The surface covered by the starting nanobody was a short stretch of strands on the target, the loop that followed them and the side of a neighbouring helix. Much of it was nonpolar, with leucines and prolines to pack against, while a threonine and a lysine made part of the loop polar. The target was a YlxR domain-containing protein from the Terrabacteria group.

Target sequence: MKHVPLRMCVACRKRRPKGELLRVVLTEGGFLLDPTGKLPGRGAYVCPDNPDCWTEKKLRRFAGGRAKALSEALMAHLGGKDGQNTHLPAG

Starting nanobody: QVQLVESGGGLVQAGGSLRLSCAASGSISSYTLLGWYRQAPGKQRELVAAINTAGVTIYADSVKGRFTLSRDNAKNTVYLQMNSLKPEDTAVYYCNVASRREYWGQGTQVTVSS

Co-folded model of the target and the binder:
């Protein structure tokens, strides 16, 4: 069986299979949520199924002064009003 | 499901410009990431540009300064303005939107002659 790549969530620091995590790319203009994993550049990873990982406090070590903006983007993408907005592109 | 309709491709001389359009079914503000990819014959499909709901963009290095991605939420349309075109920009250009799932347009041919 092929080795499954693991990545660490930047909020809770738990290591998980890369495909279970939401990739986030930092640009000069801010963070891009990268649900398909196809954007170029350095990626960081966040648990998409654990709201505690989307809090400003948990993201501060990683994102510094951008932690609030990242938290708001994650909550908007994953924590939507009807629960269906918490899903990631999965197929 | 999502339908994407691309337009604006064609043949242009080097140094010229084209503007690609991609009209999406439903509101484009529902998608986390919108953008364009391209594929030249015998090559892998590569990112050209992408934009998120907050207007943050990323561009491939090969197109920075020449291509501009924008969105018009009222028209449910994403635009790619391509200036200073080069023969190496010749490819099929695909509109892409991503949220829970990834959706692709059928592609539009761009051919840049010297």
């Amino acid at each position: 069986m092929k080795h499954v790549p693991l990545r660490m969530c930047v909020a809770c620091r738990k290591r998980r299979p890369k495909g279970e995590l939401l990739r986030v790319v930092l640009t000069e203009g801010g963070f891009l949520l990268d649900p398909t994993g196809k954007l170029p550049g350095r990626g960081a990873y966040v648990c998409p199924d654990n709201p505690d990982c989307w809090t400003e406090k948990k993201l501060r070590r990683f994102a510094g002064g951008r932690a609030k903006a990242l938290s708001e983007a994650l909550m908007a993408h994953l924590g939507g009003k009807d629960g269906q907005n918490t899903h990631l592109p999965a197929g | 499901q999502v339908q994407l309709v691309e337009s604006g491709g064609g043949l242009v001389q080097a140094g010229g410009s084209l503007r690609l359009s991609c009209a999406a079914s439903g509101s484009i503000s529902s998608y986390t990431l919108l953008g364009w990819y391209r594929q030249a014959p015998g090559k892998q499909r590569e990112l050209v540009a992408a934009i998120n709901t907050a207007g943050v963009t990323i561009y491939a290095d090969s197109v920075k300064g020449r291509f501009t991605l924008s969105r018009d939420n009222a028209k449910n349309t994403v635009y790619l303005q391509m200036n200073s075109l080069k023969p190496e920009d010749t490819a099929v250009y695909y509109c892409n939107v991503a949220s829970r799932r990834e959706y692709w347009g059928q592609g539009t041919q761009v051919t840049v002659s010297s």

All structures and changes in binding described here were computed, and none was measured. Residues are numbered sequentially along each chain, not by an antibody scheme. Each variant was made from the incumbent, the best design up to that point, and compared with it.

I58V, in CDR2, was inferior by the score. The isoleucine had rested against target T27, L32 and P40, spanning the strands and the loop. With valine the nanobody could not be placed reliably, which suggests that one carbon less left the side chain too short for this patch.

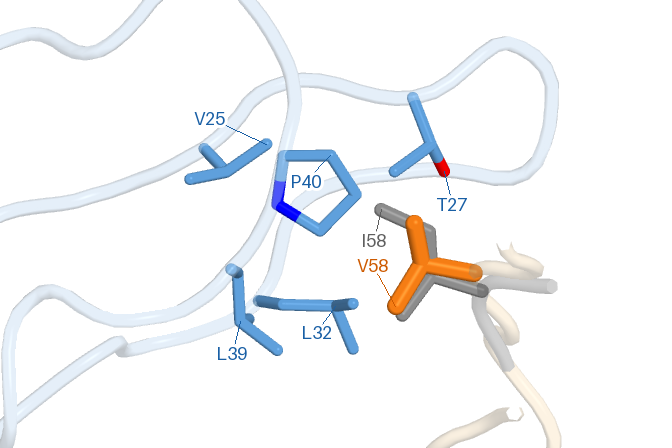
I58V near target T27, L32 and P40, with the old side chain in gray, the new one in orange and target residues in blue. Dashes in these pictures mark polar contacts in a single prediction; only those that persist from model to model count as bonds in the text.

Predicted affinity fell with A50V, also in CDR2. Alanine had only grazed target L39, whereas valine packed against it, but the nanobody shifted and its framework L47 lost contact with that same leucine. The added bulk seems to have gained one contact at the expense of another.

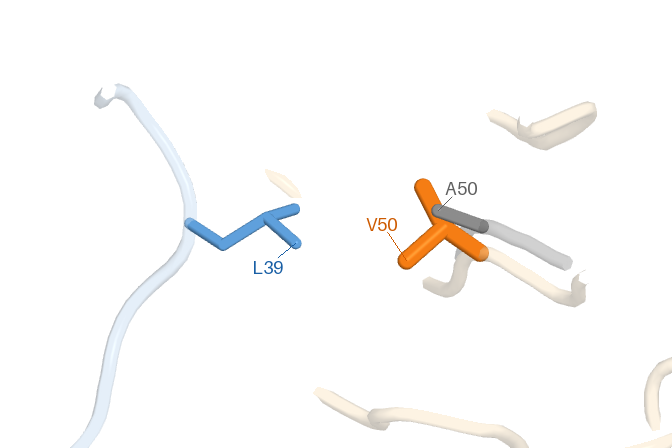
A50V beside target L39.

L33R, in CDR1, was expected to hurt badly. The binder's leucine had lain against target L39, and the arginine variant had no dependable binding position. A long, charged side chain was probably a poor match for this nonpolar spot.

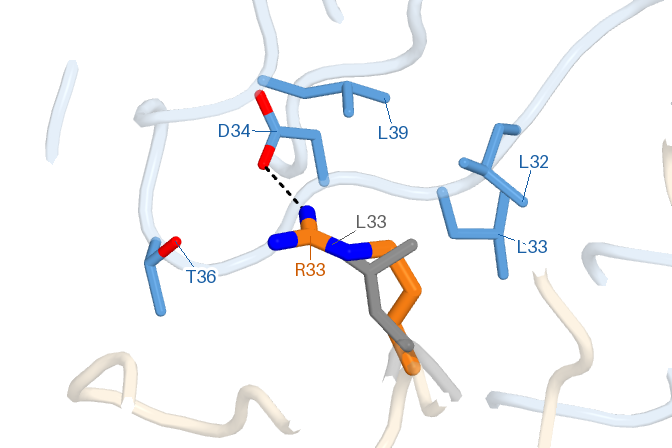
Binder L33R among target L32, L33, D34, T36 and L39.

With R100G, in CDR3, predicted affinity fell. Arginine had brushed target Q84, and glycine made equally faint contact with target P35 and H77. These contacts explain little, though glycine may have made the loop too flexible.

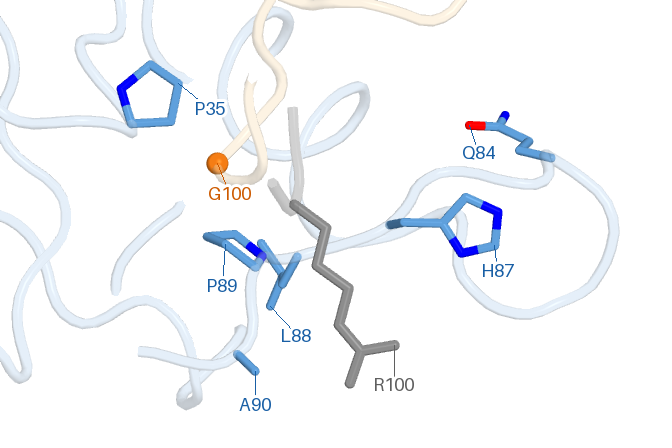
R100G with target P35, Q84 and H87 to A90.

V56N+R101S was far inferior by the score. Binder V56 had covered target G29, G30 and L32, while R101 had no steady partner, and the variant could not be docked with confidence. Glycines expose flat backbone that a small nonpolar group can lie on, so polar asparagine may have suited it poorly, but the two replacements were not separated.

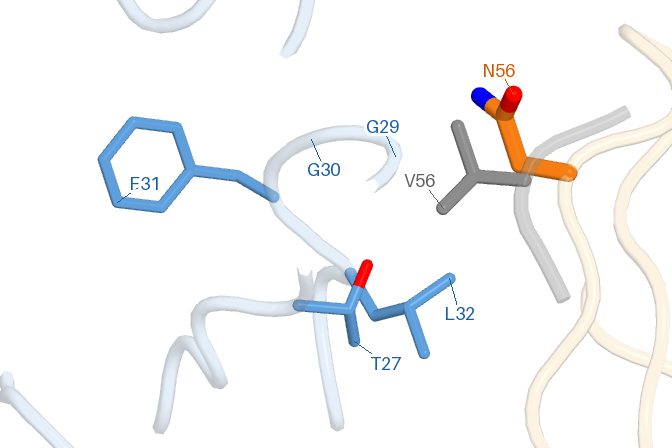
V56N laid onto the earlier design's pose, near target G29, G30 and L32.

S99V, in CDR3, was expected to hurt. Serine had only just reached target P35, and with valine the modelled complex became uncertain. So marginal a contact does not account for the loss, and the shape of the loop may have mattered more.

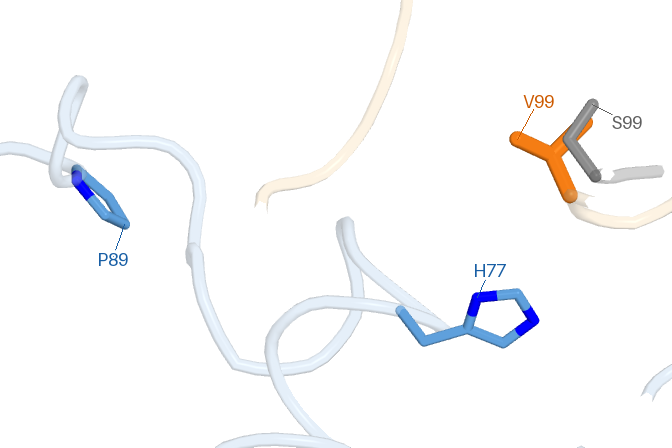
S99V with target H77 and P89.

Predicted affinity fell sharply with E102T. This CDR3 glutamate had packed against target T36 and formed a salt bridge with target K38. Threonine is shorter and uncharged, and no reliable arrangement emerged with it, so the charge pair was probably an anchor.

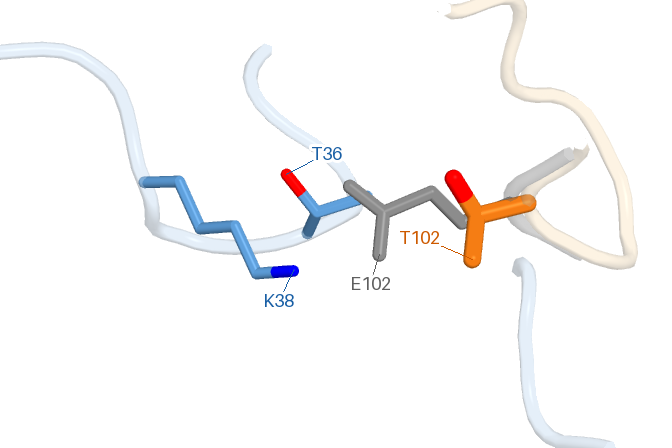
E102T laid onto the earlier design's pose, beside target T36 and K38.

L33T left predicted affinity about level and was not kept. In place of the leucine's packing against target L39, threonine made a hydrogen bond to the backbone of target L33. The nanobody moved, bringing its Y31, A98 and R100 against target A73, P35 and L78 respectively, while its I58 left target T27. Gains and losses apparently cancelled.

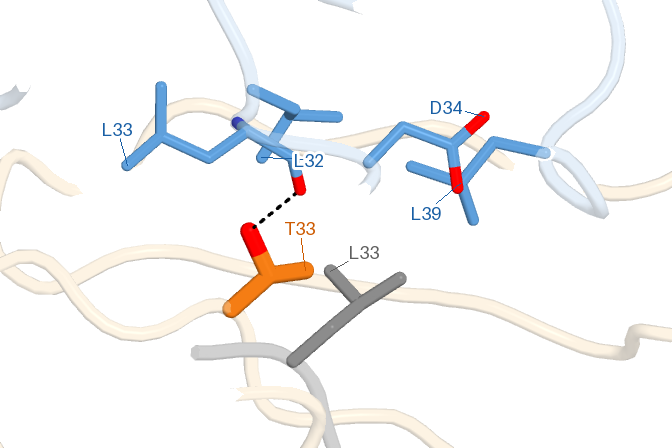
Binder L33T with target L32, L33, D34 and L39.

T57S+S99Y was inferior by the score. At binder position 57, serine skimmed target T27 and L32 just as threonine had. The tyrosine packed against target H77, where S99 had merely grazed target P35. In the shifted complex, binder A98 gained target P35 and binder I58 lost target T27. Making room for the ring may have cost more than it returned, although neither replacement was tested alone.

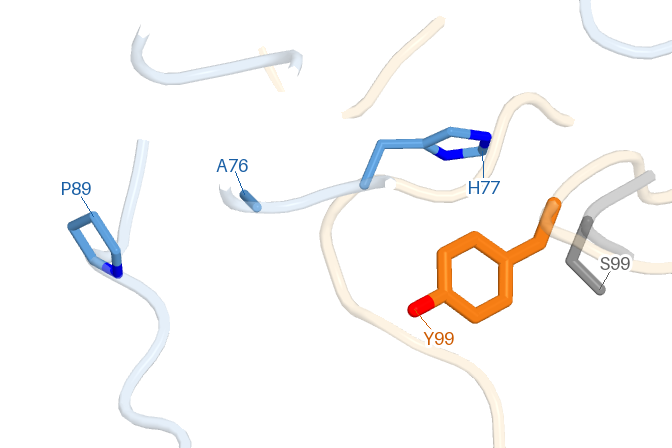
S99Y near target A76, H77 and P89.

A98Q, in CDR3, was expected neither to help nor to hurt, and the incumbent stayed. Alanine had scarcely reached target P35 and T36, while glutamine packed against both and hydrogen-bonded to T36. However, the nanobody shifted and its E102 lost its packing against that threonine, so the new contact seems to have substituted for an old one.

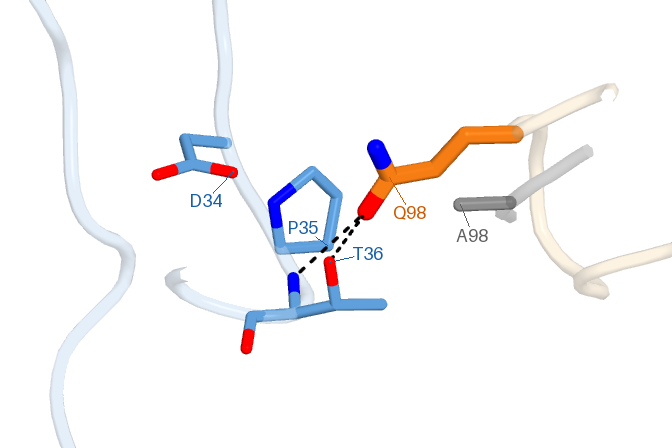
A98Q beside target D34, P35 and T36.

N52P, in CDR2, was far inferior by the score. Asparagine had leaned on target L32 and hydrogen-bonded to the backbone of target F31. The proline variant found no convincing position on the target. Proline restricts the backbone and removes its amide hydrogen, so it may have distorted the loop facing the strands.

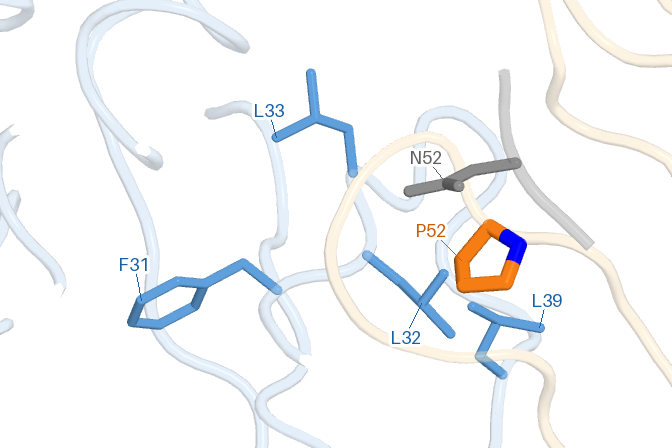
N52P laid onto the earlier design's pose, near target F31, L32, L33 and L39.

Predicted affinity fell steeply with R100K+R101G. Binder R100 had made only glancing contact with target Q84 and R101 had made no lasting contact, yet the variant's placement became unreliable. Lost contacts cannot explain this. A change in CDR3 shape or charge might, but neither replacement was isolated.

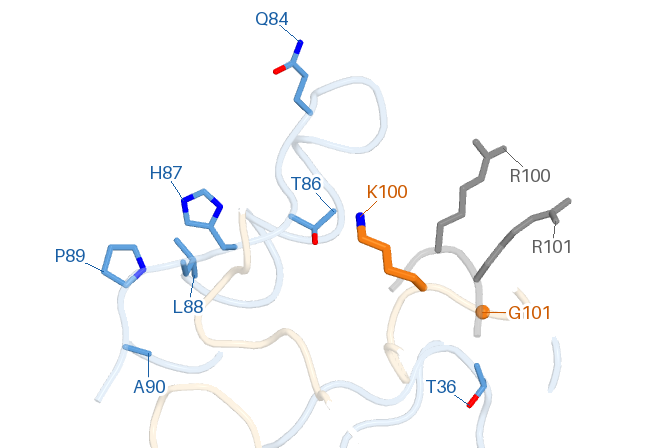
R100K+R101G with target T36, Q84 and T86 to A90.

L33I was expected to hurt greatly. Leucine had packed against target L39, but its isomer gave no trustworthy model of the complex. Being nonpolar was evidently not enough here. Branching next to the backbone was not a sufficient explanation either, because threonine shares it and was tolerated, so exact size and shape may have been decisive.

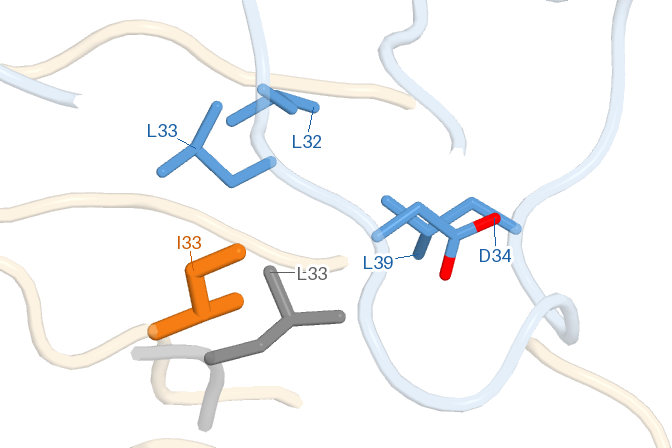
Binder L33I with target L32, L33, D34 and L39.

V56T+S99G was much inferior by the score. The valine had packed against target G29, G30 and L32, the serine had brushed target P35, and the variant could not be positioned with confidence. Threonine keeps valine's shape but trades a methyl for a hydroxyl, while glycine loosens a loop. Either change, or both, could have been responsible.

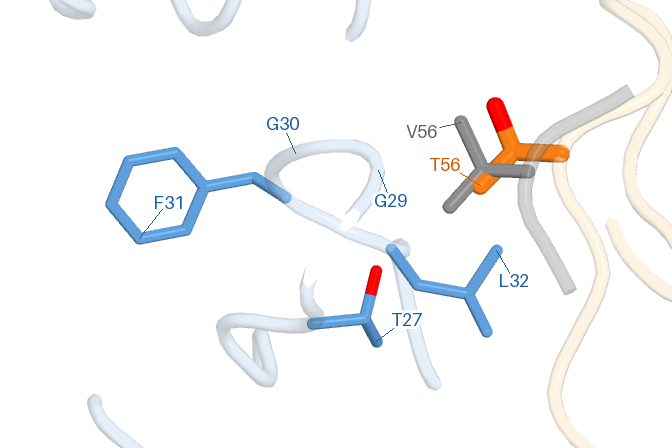
V56T near target T27 and G29 to L32.

Predicted affinity rose with N52D+R100K, which became the incumbent. Aspartate kept the packing against target L32 but lost the hydrogen bond to the backbone of target F31, so that bond was apparently dispensable. Lysine exchanged the arginine's faint contact with target Q84 for one with target H77. These contacts do not explain the gain or assign it to either replacement. The result did hint that R101G had been the harmful part of R100K+R101G.

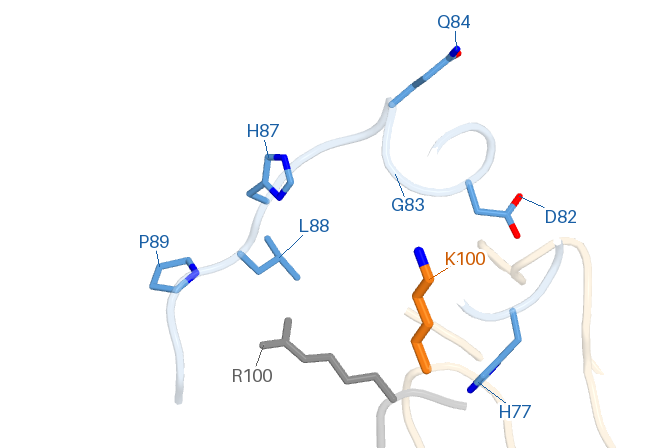
R100K with target H77, Q84 and H87 to P89.

L34M, in CDR1, was superior by the score and was carried forward. Neither leucine nor methionine made steady contact with the target. This position usually points into a nanobody's core, so the more flexible methionine may have acted indirectly, by changing how CDR1 was supported.

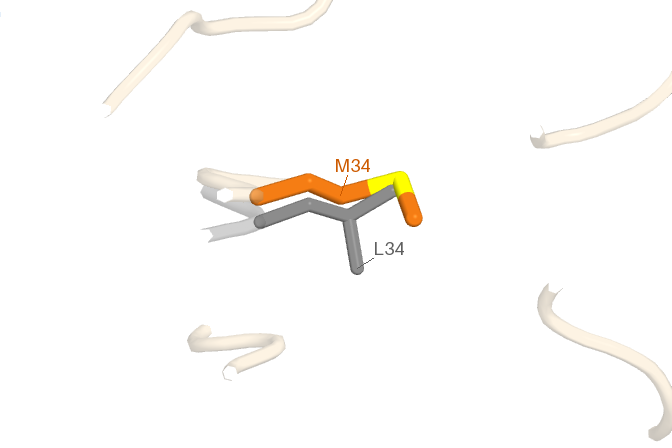
L34M, with no target residue close enough to be drawn.

T32Y, in CDR1, was expected to help and joined the incumbent. In the starting design the threonine had contacted target L33, P35 and H77, but by this stage it had no steady partner. Tyrosine itself only grazed target L88, and the larger changes came nearby, along the target's C-terminal tail. Binder S25 packed against target A90, and binder G26 and I28 formed backbone-to-backbone hydrogen bonds with target L88 and T86 respectively, while binder L33 lost its packing against target L39. The ring may have favored a CDR1 shape that could pair with the tail, much as neighbouring strands do.

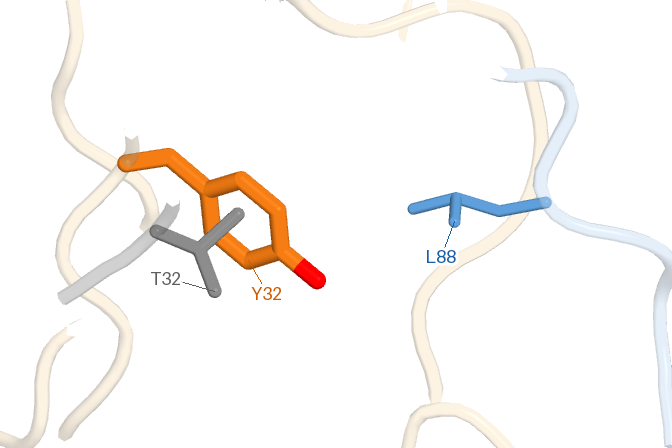
T32Y beside target L88.

With S29L, in CDR1, predicted affinity fell a long way. Serine had lightly touched target N85, and the leucine variant had no well-defined place on the target. A bulky nonpolar group next to binder I28 may have disturbed the backbone pairing with the tail.

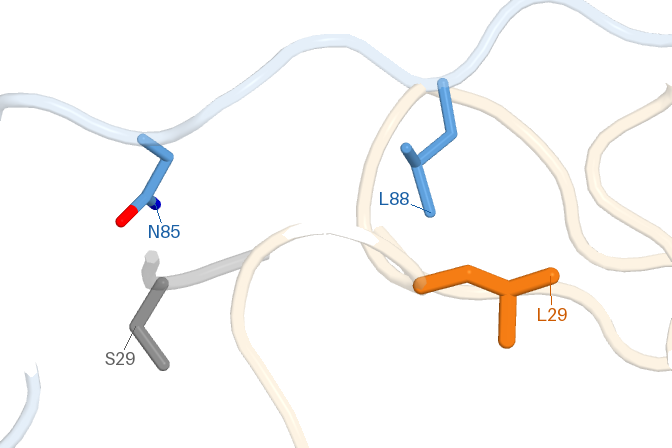
S29L laid onto the earlier design's pose, near target N85 and L88.

Y31T was far inferior by the score. In the incumbent, this CDR1 tyrosine had packed against target L33, A73, A76 and H77 and hydrogen-bonded to the backbone of target L33. Threonine offered only a hydrogen bond to target H77. Binder L33 regained target L39, but binder S30 lost its bond to the backbone of target A76. The small side chain probably could not bridge strand and helix as the ring and its hydroxyl had.

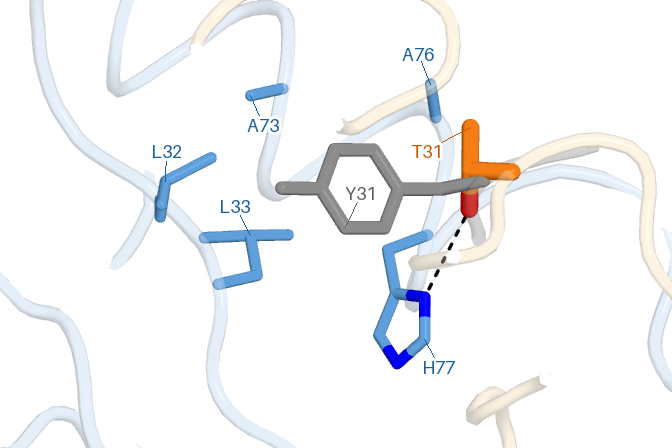
Y31T among target L32, L33, A73, A76 and H77.

The best design overall carried T32Y+L34M+N52D+R100K. It was far superior to the start by the score, and its interface was predicted with confidence.

Final nanobody: QVQLVESGGGLVQAGGSLRLSCAASGSISSYYLMGWYRQAPGKQRELVAAIDTAGVTIYADSVKGRFTLSRDNAKNTVYLQMNSLKPEDTAVYYCNVASKREYWGQGTQVTVSS

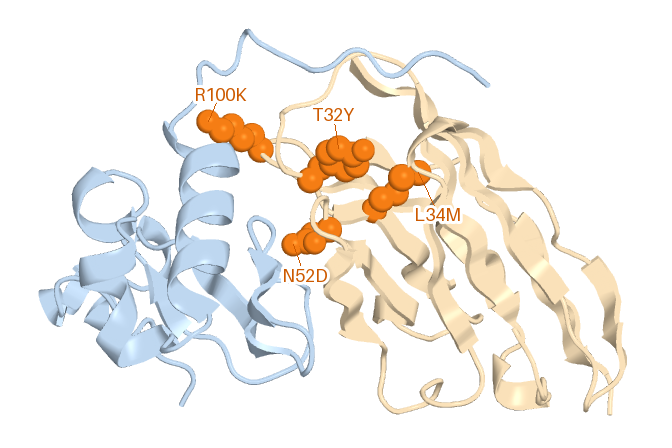
The whole final complex, with the target in pale blue, the binder in pale orange and the side chains that differ from the start as orange spheres.

The predictions favored a binder that covered the target's strands and adjoining loop with nonpolar side chains: V56 over target G29, G30 and L32, a full-length isoleucine at 58 across target T27, L32, L39 and P40, and L47 against target L39 and P40. They favored glutamate at binder position 102 to pair with target K38, which framework Y37 also contacted. In CDR1 they favored tyrosine at 31, between the target's strand and helix, and a backbone at 26 and 28 free to pair with the target's tail. Binder Y32 and M34 seemed to help indirectly, and D52 and K100 were supported only as a pair.

The predictions disfavored shortening binder residues 31, 58 or 102, adding bulk at 29, 50 or 99, and placing arginine or isoleucine at 33 or proline at 52. Every variant with a new glycine in CDR3 or a polar residue at 56 also lost ground, though most of those carried a second replacement. New contacts brought no predicted benefit when they came with a shift that pulled binder L47, I58 or E102 away from an existing partner.